Client: What surface of the target does the binder cover?

Consultant: The target is a permease from Rickettsieae, possibly just one domain of it. The binder, a 64-residue minibinder, covers its N-terminal loop, the helices that follow and a helix near the C-terminus. Structures and binding outcomes here all come from computation, with nothing measured.

Client: The target sequence is: MHLSRFLDPKNDVAFKKIFGSEKNKDILIHFLNDILLFEGNRKIIEVEFLGTILDADIASKKESIVDVLCKDKNGAQYIIEMQVDPTQGFEKRAQYYAAKAYGRQPNRGKEGKYSDLKKEVIFIAIADYKLFPNKEDYISRHVILDKKTYEHDLKDFSFTFIELPKFKKNRVEELNDITEKWCYFF

The starting binder, our first reference, is: MDYIEILERMGFTPEEARAIYEYAKKDFDLLKTSDSPVDDDRFLRSLINFVVDVYLEERKEERQ

Would Leu30Ile, Leu31Phe and Phe50Met leave it binding any differently?

Consultant: Yes, far more weakly, by prediction. The binder's Leu30 and Leu31, in helix 2, lie against the target's Lys181 and Phe185, while Phe50, in helix 3, covers the target's Leu7, Ala14, Lys17 and Ile18. The variant has no reliable pose, and no single substitution can be blamed.

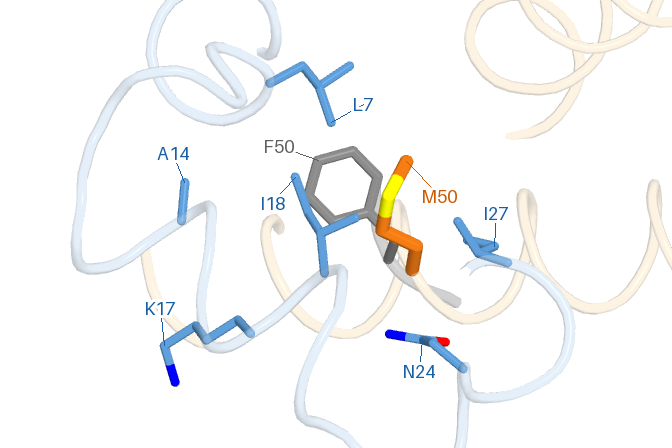
Phe50Met near the target's Leu7, Ala14, Lys17 and Ile18, with the old side chain gray, the new one orange and target residues blue. These views use one predicted model apiece and draw its polar contacts as dashes; the text goes by what most predictions agree on, which may be fewer bonds.

Client: Which direction does binding move with Phe43Arg and Glu57Asp?

Consultant: Sharply downward in the prediction, with no dependable placement. In helix 3, Phe43 rests on the target's Ile27 and His30, whereas Glu57 only grazes its Lys17. Trading a packed ring for a charge is the likelier cause, though this step doesn't isolate it.

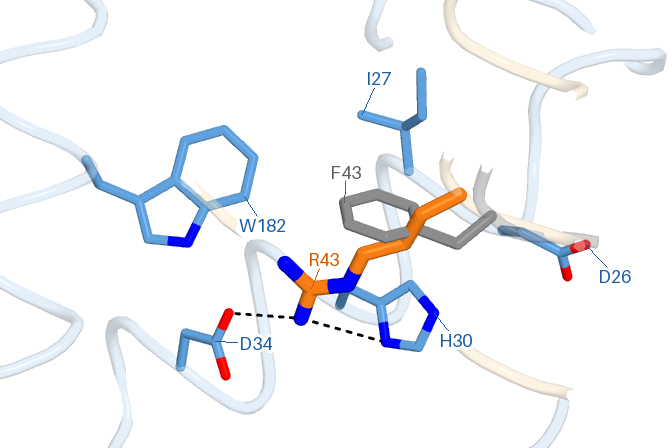
Phe43Arg near the target's Ile27 and His30.

Client: Does the variant with Leu31Trp, Arg42Lys and Val54Leu gain or lose affinity?

Consultant: It loses much of its predicted affinity. Originally, Leu31 meets the target's Lys181, Trp182 and Phe185, Arg42 forms a salt bridge with its Asp26, and Val54 touches its Phe6 and Leu7. The larger side chains may not fit, but the new pose is too uncertain to tell.

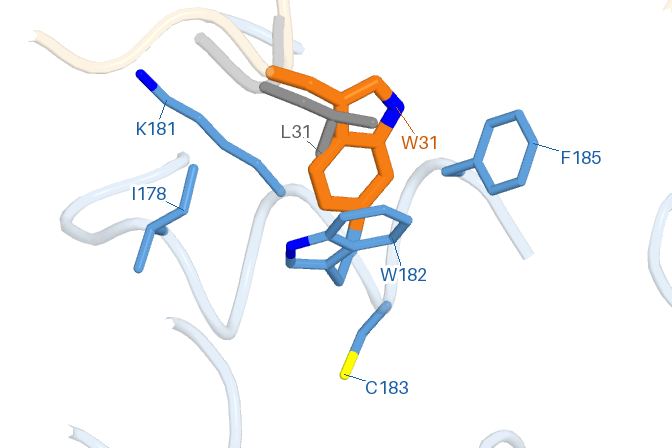
Leu31Trp near the target's Lys181, Trp182 and Phe185.

Client: Would Leu31Ile alone make a difference?

Consultant: Yes, computed binding is far weaker, and no convincing pose emerges. Isoleucine matches leucine in size but branches nearer the backbone, so the site by the target's Trp182 and Phe185 seems to need leucine's shape. That would also fit the earlier losses involving phenylalanine and tryptophan there.

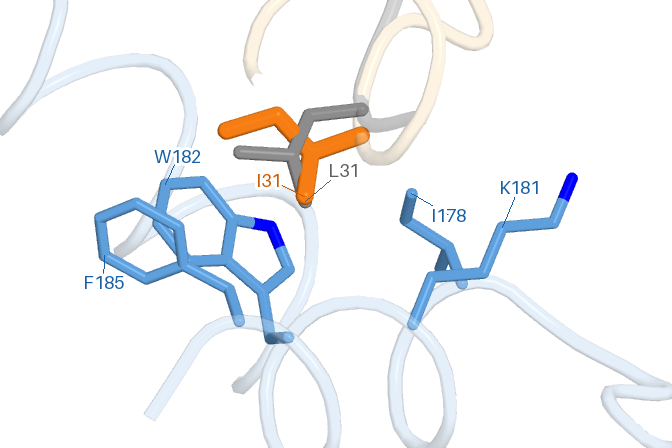
Leu31Ile near the target's Lys181, Trp182 and Phe185.

Client: Which way does binding go with Leu30Ile, Phe43Thr and Glu58Asp?

Consultant: Steeply downward, as modelled. This step alters the residues facing the target's Tyr184 and Phe185, its Ile27 and His30, and its Phe6, respectively. Threonine offers much less packing surface than phenylalanine, but the binder's placement is unresolved and the effects can't be separated.

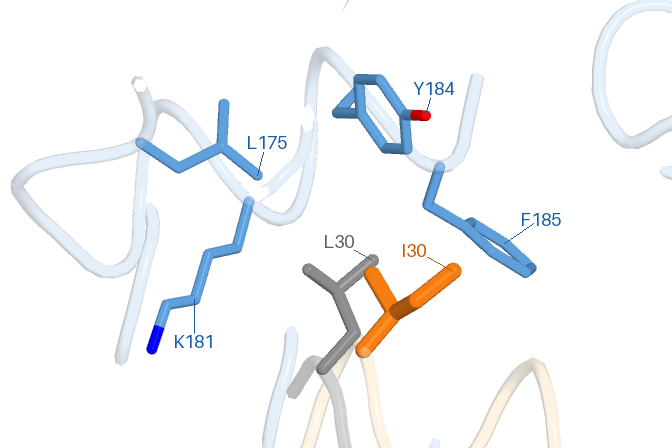
Leu30Ile near the target's Lys181, Tyr184 and Phe185.

Client: Explain whether Leu47Phe gains or loses affinity.

Consultant: It gains predicted affinity and becomes the reference. Leu47, in helix 3, touches the target's Ile27; phenylalanine keeps that contact and reaches its Phe185 too. The ring probably fills spare hydrophobic space, outweighing the binder loop's lost contacts with the target's His30 and lost salt bridge to its Lys43.

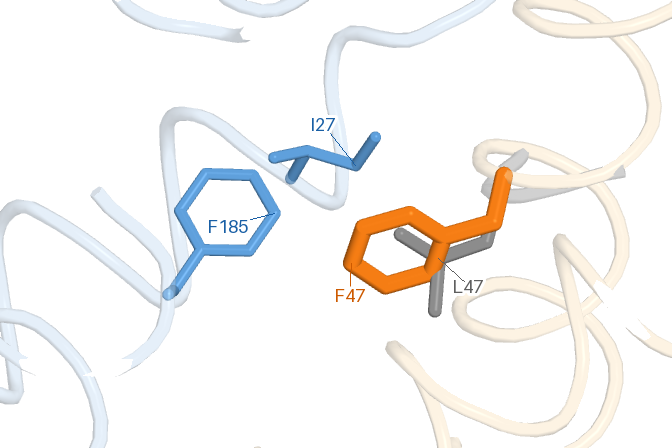
Leu47Phe with the target's Ile27 and Phe185.

Client: Would Phe50Tyr with Glu58Met bind differently from that reference?

Consultant: No, essentially no differently in the prediction, so the reference stays. Tyr50 adds a hydrogen bond to the backbone of the target's Leu7 but leaves its Ala14 and Lys17. Met58 exchanges a hydrogen bond to the target's Ser4 for packing on its Phe6. These trades may cancel.

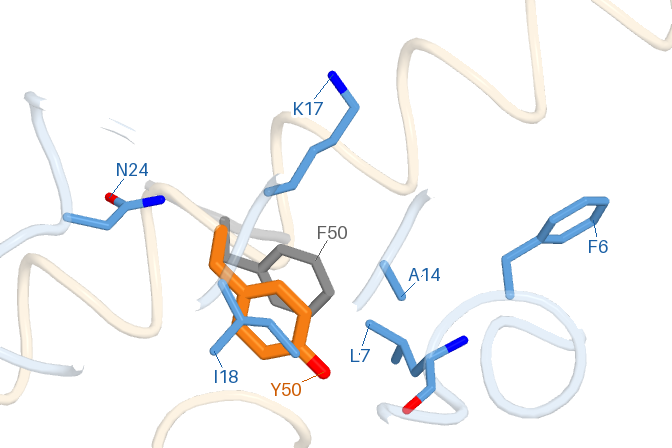
Phe50Tyr with the target's Leu7, Ala14, Lys17 and Ile18.

Client: Where do Asp27Ala, Asn49His and Glu58Asp take binding?

Consultant: Far downward, by prediction. Ala27 still touches the target's Phe185 and His49 settles against its Lys23, but the shorter Asp58 loses the hydrogen bond to its Ser4. The binder's Phe50 also slips off the target's Ala14 and Lys17. Those losses may matter, though no substitution is isolated.

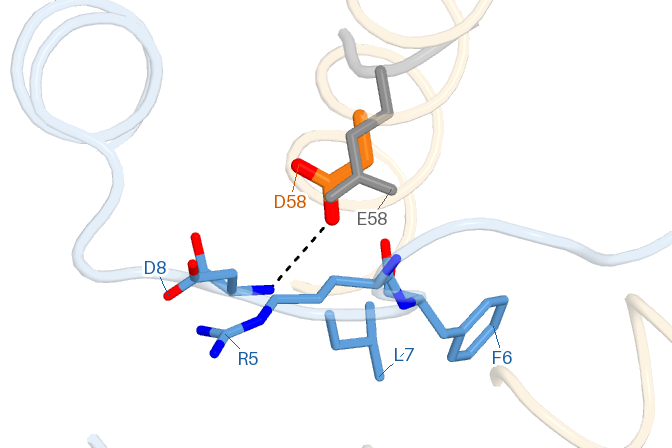
Glu58Asp near the target's Phe6 and Leu7, with the old binder laid onto the new pose.

Client: Is affinity gained or lost with Asp27Asn and Phe50Tyr?

Consultant: Neither; predicted affinity is conserved, and neither substitution is kept. Asn27 meets the target's Phe185 as aspartate does, suggesting the charge is dispensable. Tyr50 retains phenylalanine's contacts and again bonds to the backbone of the target's Leu7. An added hydrogen bond need not help, since the hydroxyl must also shed water.

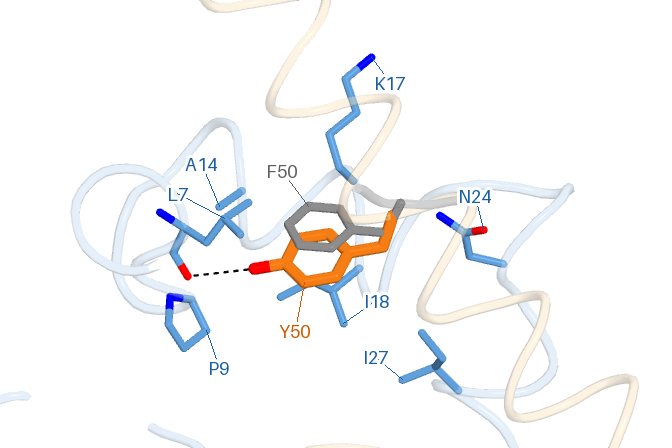
Phe50Tyr with the target's Leu7, Ala14, Lys17 and Ile18.

Client: Would Tyr23Arg change binding?

Consultant: Yes, it is predicted to weaken. In helix 2, Tyr23 lies against the target's Leu3 and Leu7 and hydrogen-bonds to the Leu7 backbone. Arginine preserves both Leu7 interactions but loses Leu3, which suggests that a ring suits these leucines better than a flexible, charged chain.

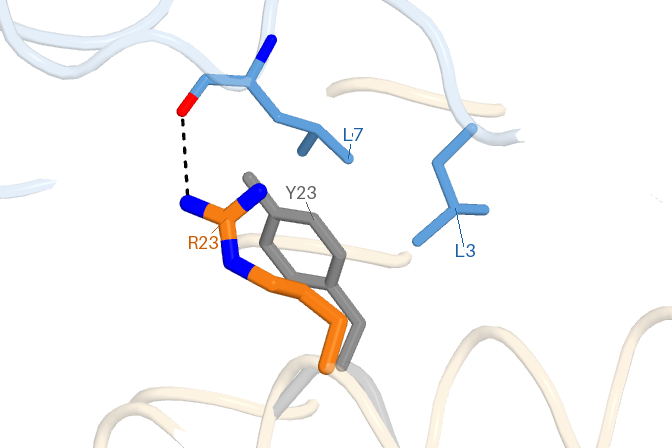
Tyr23Arg with the target's Leu3 and Leu7.

Client: Which direction does binding move with Ala19Trp and Tyr23Phe?

Consultant: Upward in the prediction, and both join the reference. Ala19, in helix 2, touches only the target's Met1, whereas tryptophan spans its Met1, Leu3 and Leu7. Phe23 stays on Leu7 but gives up Leu3 and the hydrogen bond. Broader hydrophobic cover plausibly explains the gain, though the credit belongs to the pair.

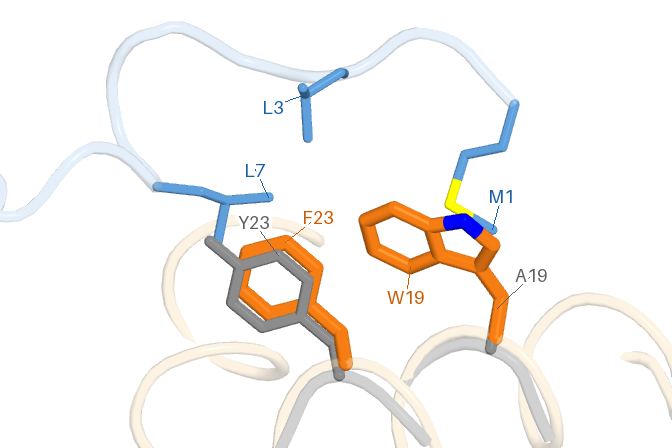
Ala19Trp and Tyr23Phe with the target's Met1, Leu3 and Leu7.

Client: Do Thr33Trp and Phe43Gln gain or lose affinity?

Consultant: They lose a great deal of computed affinity. In the binder's loop, residue 33 moves from the target's Ile178 to its Ile27 and His30, hydrogen-bonding to the histidine. Gln43 loses Ile27 and hardly reaches His30, and the binder's Phe47 leaves the target's Phe185. The new ring apparently cannot make up for the old one.

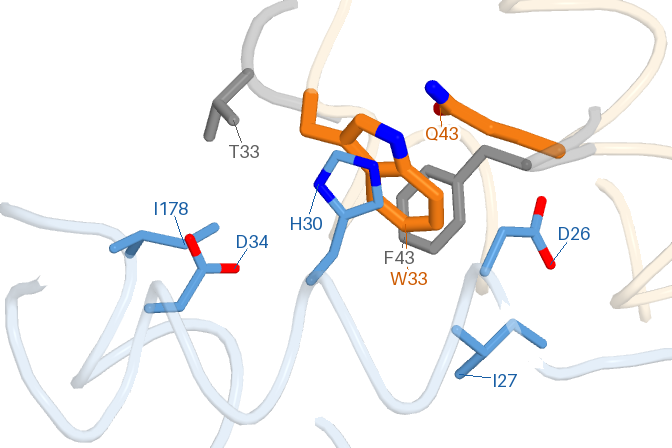
Thr33Trp and Phe43Gln with the target's Ile27, His30 and Ile178.

Client: Would Pro37Ala and Val54Gln bind any differently?

Consultant: Yes, much more weakly, as modelled. Loop residue 37 makes little contact either way. Gln54 keeps the target's Leu7 but loses its Phe6, and the binder's Val51 comes off Leu7. A polar amide probably suits this greasy patch poorly, although removing proline could also loosen the loop.

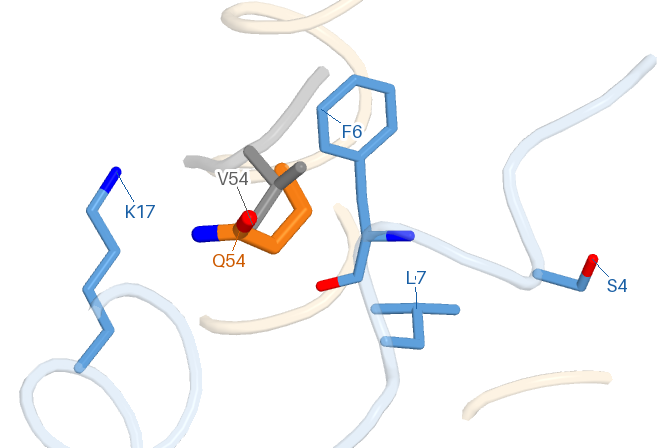
Val54Gln with the target's Phe6 and Leu7.

Client: Which way does binding move with Glu16Asp, Ser46Glu and Phe47Trp?

Consultant: Upward, by prediction, and the reference takes all three. Trp47 keeps the target's Ile27 and Phe185 and adds its Ile18 and Trp182. Glu46 hydrogen-bonds to the backbone of the target's Asp26 and Ile27, despite the like charge on Asp26. Asp16 stays on the target's Met1. Fuller packing and backbone bonding could both contribute.

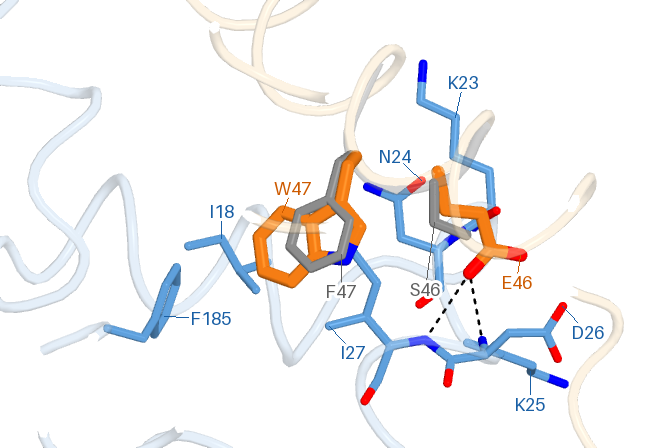
Ser46Glu and Phe47Trp with the target's Ile18, Asp26, Ile27 and Phe185.

Client: Does the variant with Phe23Arg, Pro37Ala and Phe50Tyr gain or lose affinity?

Consultant: It loses heavily in predicted affinity. In this reference Phe23 touches the target's Leu3 and Leu7, and Pro37 its Lys43 and Ile45; neither replacement holds a lasting contact. Tyr50 loses the target's Leu7 and Lys17, and several contacts with its Met1 vanish. Arginine is a suspect, having already weakened predicted binding alone at position 23.

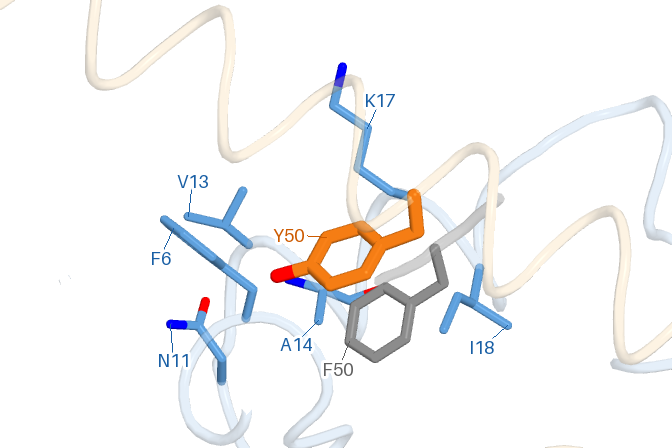
Phe50Tyr near the target's Ala14, Lys17 and Ile18, with the old binder laid onto the new pose.

Client: Which design comes out best overall?

Consultant: The one carrying Glu16Asp, Ala19Trp, Tyr23Phe, Ser46Glu and Leu47Trp. It is predicted to bind far better than the start, with a confidently modelled interface.

Its sequence is: MDYIEILERMGFTPEDARWIYEFAKKDFDLLKTSDSPVDDDRFLREWINFVVDVYLEERKEERQ

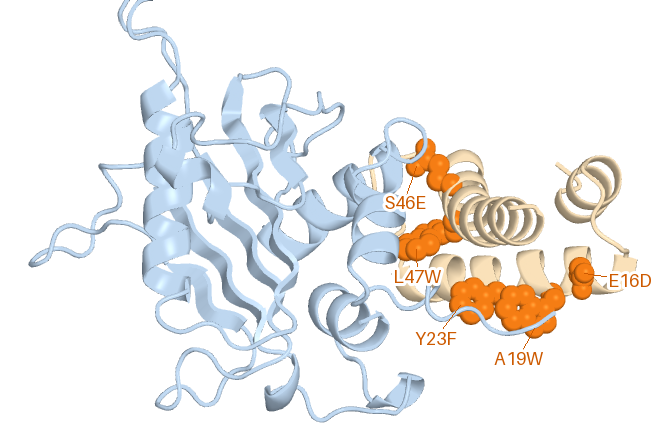
The final complex, with the target pale blue, the binder pale orange and side chains that differ from the start as orange spheres.

Client: So what does this target want from a binder?

Consultant: The predictions favor broad hydrophobic packing. That means a large aromatic at binder position 47, between the target's Ile27 and Phe185, and rings at 19 and 23 over its N-terminal leucines. They favor keeping Leu31 against the target's Trp182 and Phe185 and, less certainly, Leu30, Pro37, Phe43 and Val54. Position 50 carries a ring over the target's Leu7 and Ile18, where tyrosine shows no advantage over phenylalanine. Among polar contacts, the best design has Glu46 bonding to the target's backbone, Arg42 paired with its Asp26 and Glu58 reaching its Ser4.

The clearest things to avoid are isoleucine at 31 and arginine at 23. Polar residues at 43 or 54, isoleucine at 30, alanine at 37 and aspartate at 58 also look unfavorable, though each appears only alongside other substitutions.